Researcher: The target is a PIN domain-containing protein from Actinomycetes. Its site combines helical surface with neighbouring loops, and the binder is a 92-residue minibinder.

Target sequence: MTDSKGQGQGKGQDKAEDKYPPARAIVLDDSAALALGAGNRMASRFVVEAEKDPTLRVYIPALCLAVAEADRAGVAEHIGSLPSVDITALDFAGASAVGKRLRGLSEEARTDPYEDGWSGTHALHLAMPSVEWPRGRPVLTGYPTRYKGTGVRTIQLER

Starting binder: SVTFEKIEESLEVVQEVIEAIKASPDGKPTANNELLLEALFKALFKLLKLIDPNSEEYKEYVKEIYELLEAIKALPGGEEIEFVKKYLSKLN

Predicted complex (target, then binder):
Amino acid sequence: MTDSKGQGQGKGQDKAEDKYPPARAIVLDDSAALALGAGNRMASRFVVEAEKDPTLRVYIPALCLAVAEADRAGVAEHIGSLPSVDITALDFAGASAVGKRLRGLSEEARTDPYEDGWSGTHALHLAMPSVEWPRGRPVLTGYPTRYKGTGVRTIQLER
Amino acid sequence: SVTFEKIEESLEVVQEVIEAIKASPDGKPTANNELLLEALFKALFKLLKLIDPNSEEYKEYVKEIYELLEAIKALPGGEEIEFVKKYLSKLN
């Protein structure tokens, strides 16, 4: 199919400033953030592993954290205290991407920031391919069907 | 090199998406396919900025990117995709 790996090795050298440690990443959507806050073993294991292994990072989209807090008081404060968890703000690029996806949703889903449409599209945005993750980042979720057809990988959250 | 590795992997993923589209019932990109491909090309152009534009590697990657954009344009309905038009114009 392609043999570019061998050819890539022979393409010369680039600047050291482009080096990154091998990075593993996982995105926890609102269902996984809620489960983490409730002490779910699987979600907690990713957080504990990320504390021990700097090549793994846990990401929680801010809109997903907000939904989890709405469902259970204190979740956001607990998760915000975890050093290995990155709470990813909704920046300009994220707001633009989320807005584009929400355009196809019902007006009810678009006007309620706690519905799956807002939080799920923020998680989807974080999971999409990027410079740092050409294959994107998998989403830990209780609802894998939320991401069906999008091309992002999901990991089924276990009870 | 990490930059070259990221470019190579991104190109591989684009090819995989194109093949998946071709294997679909109508061979036509879905809205989700377009968003996925747009994210990949956005990343590719950011990575290209880190490479010497006079290098042979840069020239080879630009050629591959051009060929992939043309391949997407050739898919059923592909000529209507705005990011494809945008990125083709950036290469000229």
């Amino acid at each position: 199919m392609t043999d570019s790996k061998g050819q890539g090795q022979g393409k010369g050298q680039d600047k050291a400033e482009d080096k990154y440690p091998p990075a593993r990443a996982i995105v926890l959507d609102d269902s996984a953030a809620l489960a983490l806050g409730a002490g779910n073993r699987m979600a907690s294991r990713f957080v504990v592993e990320a504390e021990k292994d700097p090549t793994l990072r846990v990401y929680i989209p801010a809109l997903c954290l907000a939904v989890a807090e709405a469902d259970r008081a204190g979740v956001a404060e607990h998760i915000g205290s975890l050093p290995s968890v990155d709470i990813t703000a909704l920046d300009f690029a994220g707001a633009s991407a989320v807005g584009k996806r929400l355009r196809g949703l019902s007006e009810e889903a678009r006007t309620d920031p706690y519905e799956d449409g807002w939080s799920g599209t923020h998680a989807l945005h974080l999971a999409m391919p990027s410079v740092e993750w050409p294959r994107g980042r998998p989403v830990l979720t209780g609802y894998p069907t939320r991401y069906k057809g999008t091309g992002v990988r999901t990991i089924q959250l276990e009870r | 090199s990490v930059t070259f590795e990221k470019i190579e992997e991104s190109l591989e993923v684009v090819q995989e998406v194109i093949e998946a589209i071709k294997a679909s019932p109508d061979g036509k990109p879905t809205a989700n396919n377009e968003l996925l491909l747009e994210a990949l090309f956005k990343a590719l152009f950011k990575l290209l900025k880190l490479i010497d534009p006079n290098s042979e590697e840069y020239k080879e990657y630009v050629k591959e990117i051009y060929e992939l954009l043309e391949a997407i344009k050739a898919l059923p309905g592909g000529e209507e995709i705005e990011f494809v038009k945008k990125y083709l114009s950036k290469l000229n």

Which residues form the site?

Modeller: The target's helices contribute A97, K100, R101, L124 and H125, and its loops M128 to E132, P134, R135 and K148 to V152. All structures and outcomes here are computed, not measured.

Researcher: What does S10A do in the binder's first helix?

Modeller: Predicted binding is essentially unchanged. The pose shifts, but serine and alanine both just graze target P134, suggesting the hydroxyl adds little. The starting design remains the running best.

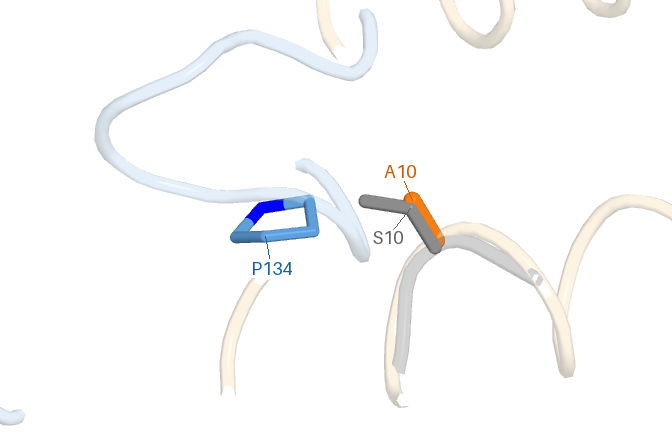
S10A near target P134, with the old side chain gray, the new one orange and target residues blue. The close-ups each come from a single predicted structure, whose polar contacts are dashed; the text counts only contacts that most of the models share.

Researcher: And S1R, at the binder's N-terminus?

Modeller: It is a poorer predicted binder and is dropped. Serine has no lasting contact, while arginine only brushes target E17 in a shifted pose. These contacts don't explain the loss.

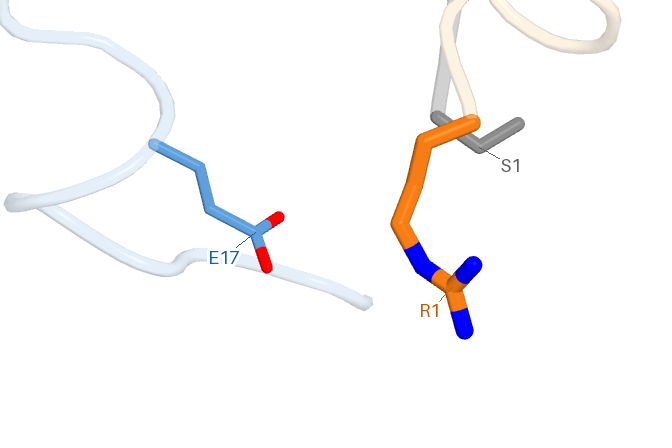
S1R with target E17.

Researcher: What about E16R+L36F, in the first and second helices?

Modeller: The pair is predicted to destabilize the complex greatly, leaving no reliable placement. Binder E16 originally forms a salt bridge with target R135, and binder L36 rests against target M128 and P129. Charge repulsion or a crowded ring could be responsible, but their effects can't be separated.

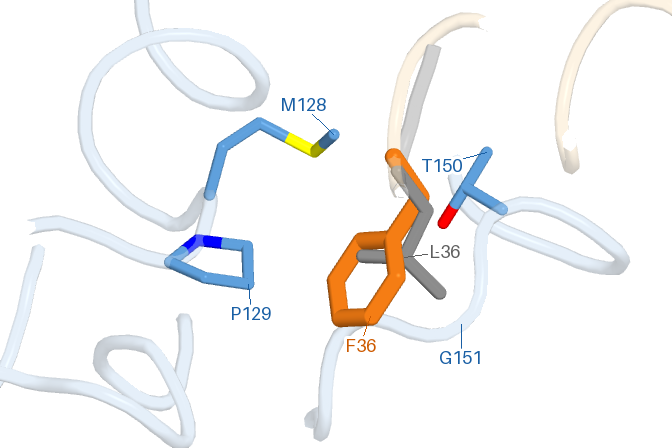
L36F overlaid on the earlier pose, by target M128, P129 and G151.

Researcher: How does A39V fare in the second helix?

Modeller: It is a far poorer predicted binder, with no trustworthy pose. Alanine sits against target M128, probably with too little room for a branched side chain.

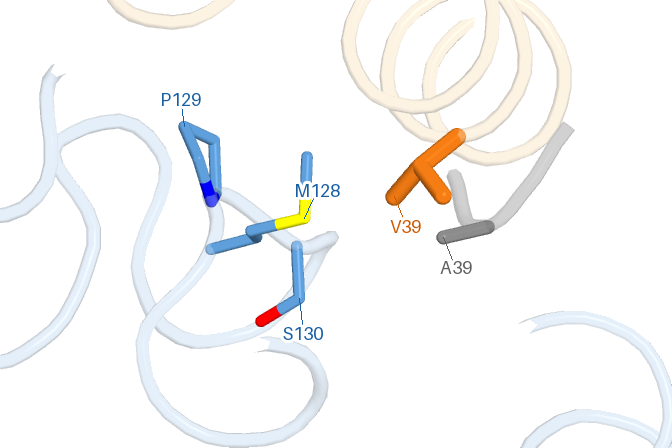
A39V beside target M128, P129 and S130.

Researcher: And L35Y, one turn earlier?

Modeller: This is a better predicted binder and becomes the running best. Leucine lies against target R101. With the pose adjusted, tyrosine keeps that contact and also reaches target L124 and M128, so its broad ring plausibly covers more hydrophobic surface. Binder E5 also comes near the like-charged target D3.

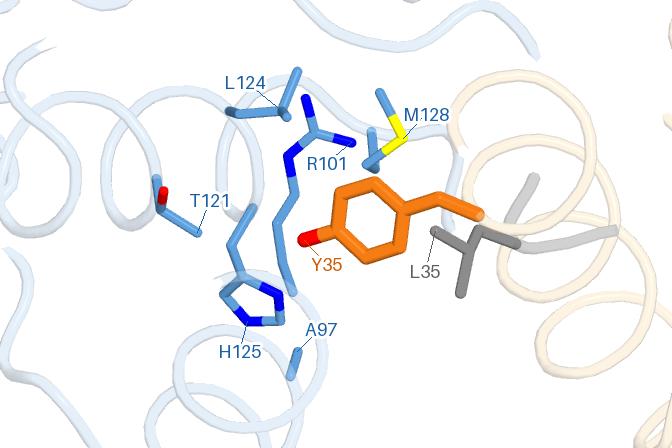
L35Y among target R101, L124, H125 and M128.

Researcher: With Y35 carried forward, what does K46Q do?

Modeller: Predicted stability holds level, so lysine stays. Both side chains lean on target V131 from the second helix, suggesting this contact needs no positive charge.

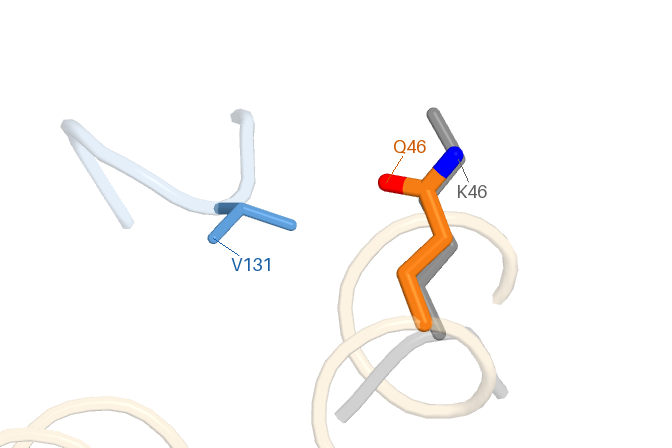
K46Q next to target V131.

Researcher: What happens with Y35E+L40K on that helix?

Modeller: A large destabilization is predicted, and the binder's placement becomes uncertain. The variant replaces both the ring spanning target R101, L124 and M128 and the leucine against target P129. Burying charges on this largely nonpolar patch is probably costly, though neither change is isolated.

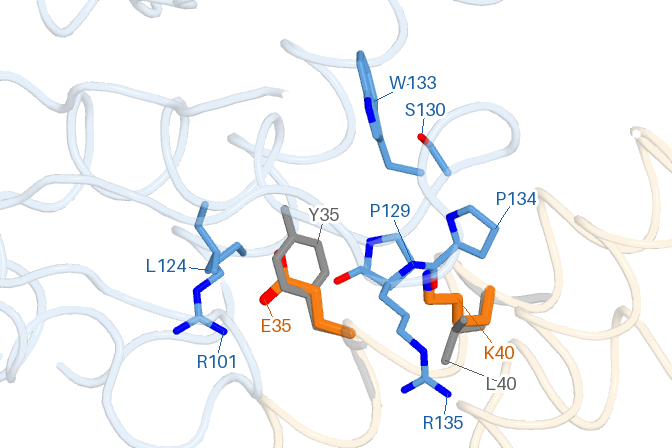
Y35E+L40K overlaid on the earlier pose, near target R101, L124 and P129.

Researcher: And T3V, early in the first helix?

Modeller: It is neither a better nor a poorer predicted binder, and isn't kept. Neither residue engages the target consistently.

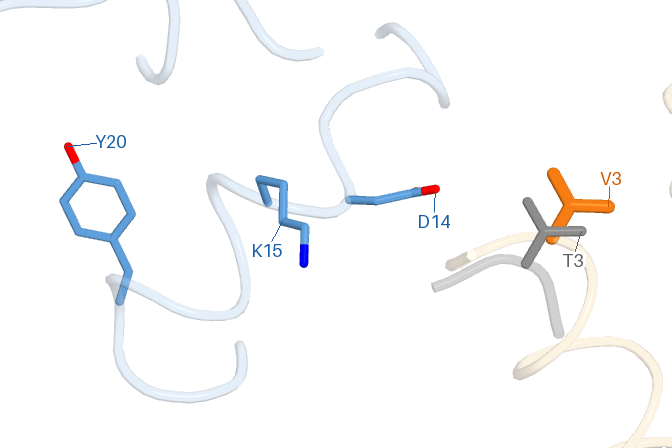
T3V with target D14, K15 and Y20.

Researcher: What about E16D, further along?

Modeller: It is predicted to destabilize the complex. Glutamate pairs with target R135, whereas aspartate finds no stable partner. The charge is the same, so being one methylene shorter probably puts the salt bridge out of reach.

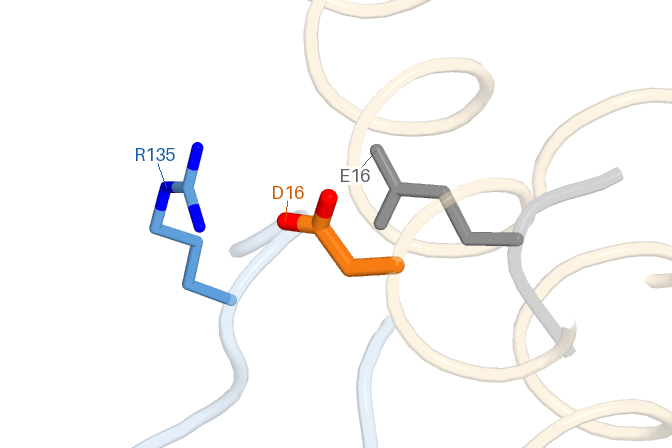
E16D with target R135.

Researcher: How does N32V+K46R do in the second helix?

Modeller: It is a much poorer predicted binder, without a dependable pose. Binder N32 normally hydrogen-bonds to target R101 and nestles against target G149 and T150, while binder K46 meets target V131. Valine's side chain can't form that hydrogen bond, a possible cause, but the arginine may contribute too.

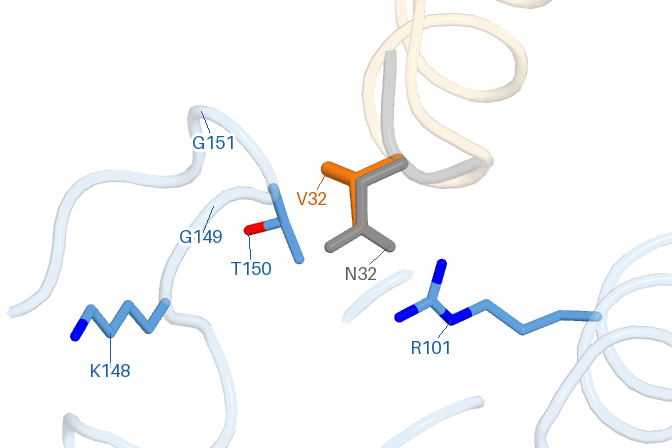
N32V overlaid on the earlier pose, by target R101, G149 and T150.

Researcher: And V13D, in the first helix?

Modeller: The prediction is a severely destabilized complex with no clear arrangement. Valine lies against target R135. Although aspartate could in principle pair with arginine, this position seems to need nonpolar packing, and an acid may also repel binder E12 and E16.

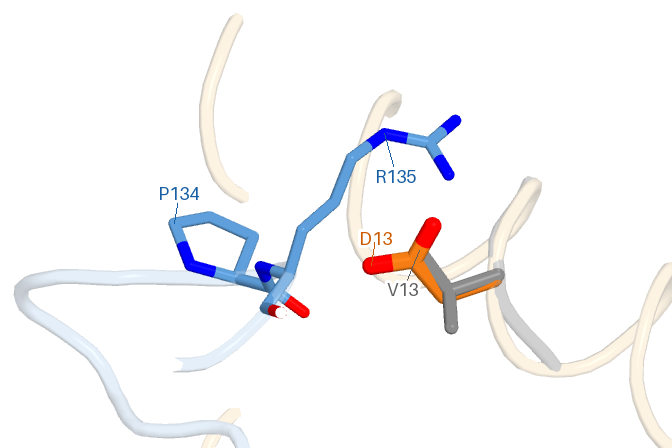
V13D overlaid on the earlier pose, beside target P134 and R135.

Researcher: What does F4L do on the same helix?

Modeller: Predicted binding stays about the same, so phenylalanine remains. The pose moves, but neither side chain makes a persistent target contact.

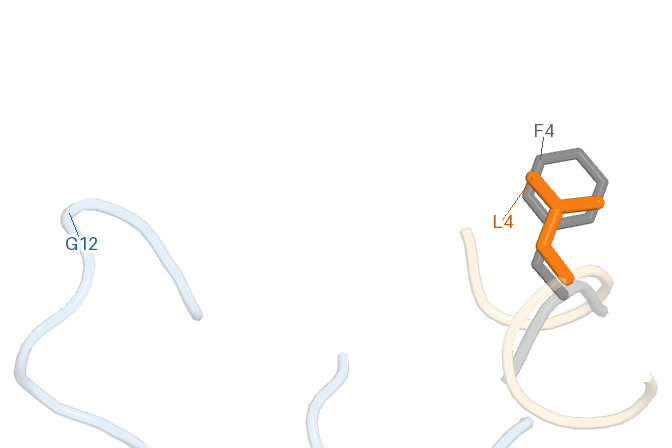
F4L with target G12.

Researcher: What about S10A+L36R?

Modeller: Together they are predicted to stabilize the complex, giving a new running best. In a shifted pose, binder A10 still only skims target P134. Arginine keeps leucine's contacts with target M128 and P129, reaches target G151 and hydrogen-bonds to its backbone. Its long stem can pack while its tip donates to a carbonyl. Since S10A alone is neutral in the starting design, L36R probably supplies the gain.

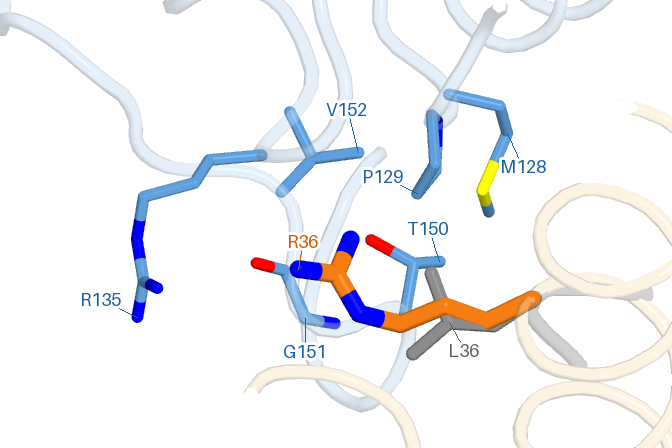
L36R among target M128, P129 and G151.

Researcher: Building on A10, Y35 and R36, how does A10M+N32Y fare?

Modeller: It is a far poorer predicted binder. Methionine gains packing against target S130 and P134. The new tyrosine touches target L124 and T150, but loses asparagine's hydrogen bond to target R101 and contact with target G149. As the binder shifts, its K6 trades a hydrogen bond to target E132's backbone for contact with target V131, and its Y35 hydrogen-bonds to target H125. The new contacts apparently don't compensate, and neither change can take sole blame.

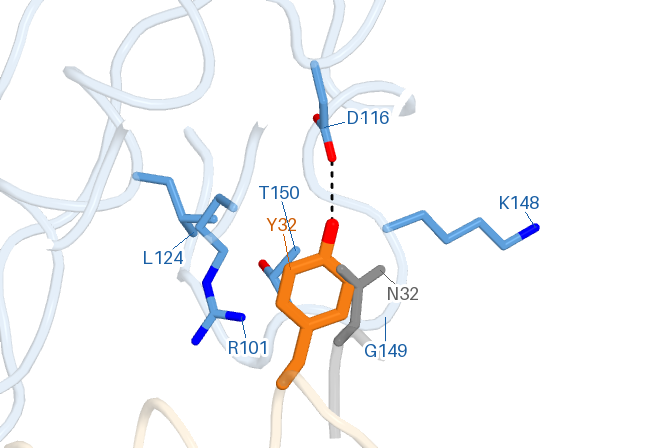
N32Y with target R101, L124, G149 and T150.

Researcher: And E9Q, in the first helix?

Modeller: It makes little difference to predicted stability and isn't adopted. Both residues rest on target P134 and R135, so packing may matter more than charge here. The pose shifts, and binder K6 loses its hydrogen bond to target E132.

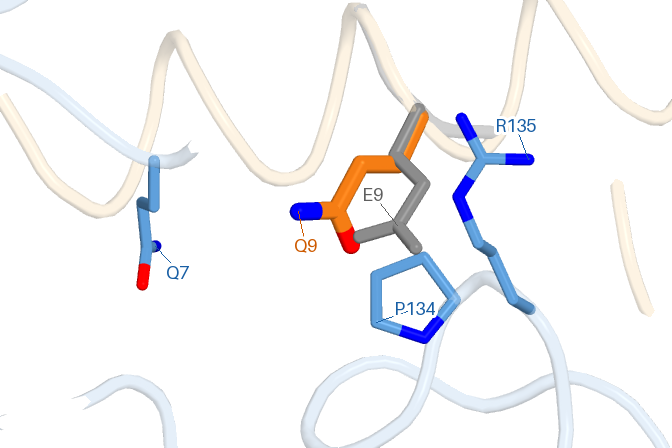
E9Q near target P134 and R135.

Researcher: What does K6M+N32T do?

Modeller: It is predicted to destabilize the complex sharply, and no pose is convincing. In the running best, lysine bonds to target E132's backbone and lies along target E132 and P134, while asparagine bonds to target R101. Methionine lacks lysine's donor and threonine may be too short, so either or both could matter.

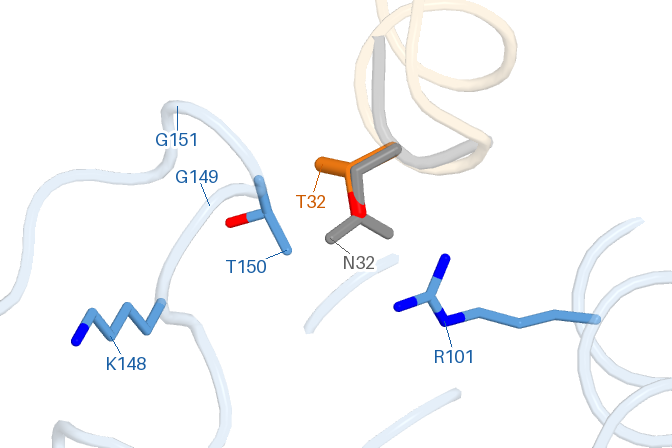
N32T overlaid on the earlier pose, near target R101, G149 and T150.

Researcher: How about A43I, in the second helix?

Modeller: That gives a much poorer predicted binder. Alanine fits against target S130 and V131. Isoleucine adds target P129, but the binder moves: its Y35 leaves target R101, and its K46 and L47 leave target V131. The extra bulk seems to lever the helix out of position.

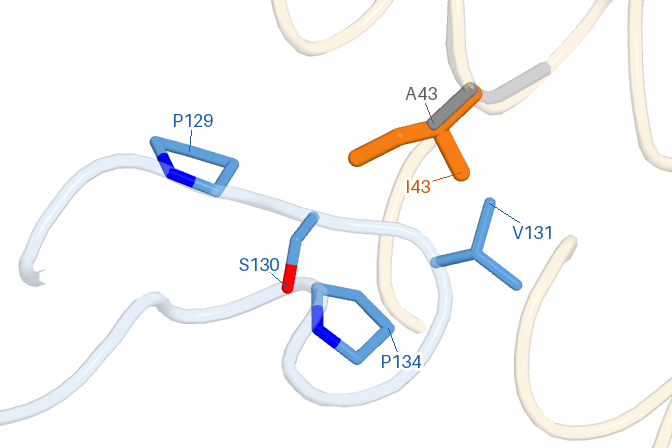
A43I beside target P129, S130 and V131.

Researcher: And L47R, one turn along?

Modeller: It is a comparable predicted binder, so leucine stays. Arginine preserves the contact with target V131, hydrogen-bonds to its backbone and forms a salt bridge with target E132. The shifted pose also brings binder A39 against target P129. The cost of removing water from the charged groups may offset these additions.

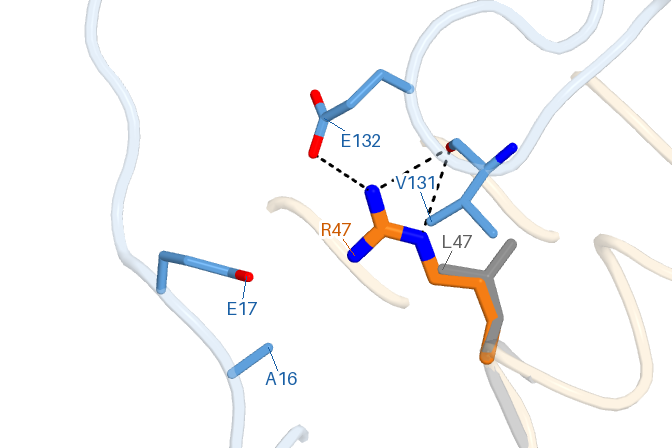
L47R with target V131 and E132.

Researcher: Which design is best overall?

Modeller: The one carrying S10A+L35Y+L36R. It is a far better predicted binder than the start, with a confidently modelled interface.

Its sequence: SVTFEKIEEALEVVQEVIEAIKASPDGKPTANNEYRLEALFKALFKLLKLIDPNSEEYKEYVKEIYELLEAIKALPGGEEIEFVKKYLSKLN

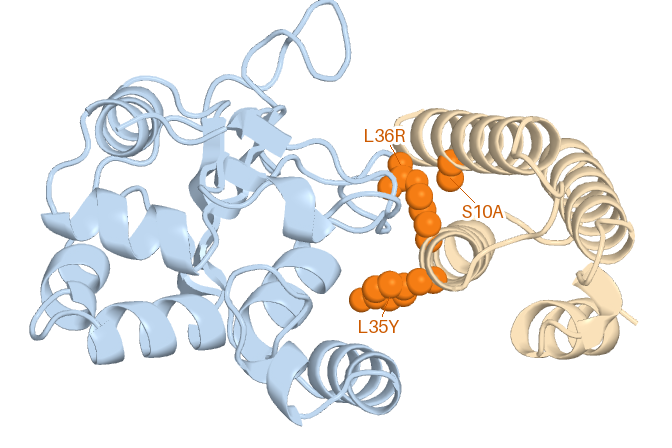
The final complex, with the target pale blue, the binder pale orange and the changed side chains as orange spheres.

Researcher: What does this target want from a binder?

Modeller: On the binder's second helix, the predictions favor tyrosine at 35, spanning target R101, L124 and M128, and arginine at 36, crossing target M128 and P129 to bond with the backbone of target G151. They favor small residues at 39 and 43. Leucine at 40 and asparagine at 32 look worth keeping, though that evidence comes only from paired changes. Binder E38 pairs with target K100, while binder positions 46 and 47 tolerate other long side chains against target V131.

On the first helix, the favored arrangement surrounds target R135 with nonpolar valine at 13 and glutamates at 12 and 16, while binder K6 and E9 cover target P134. The predictions argue against adding bulk at 39 or 43, shortening the acid at 16, or placing charges at 13 or at 35 and 40 together.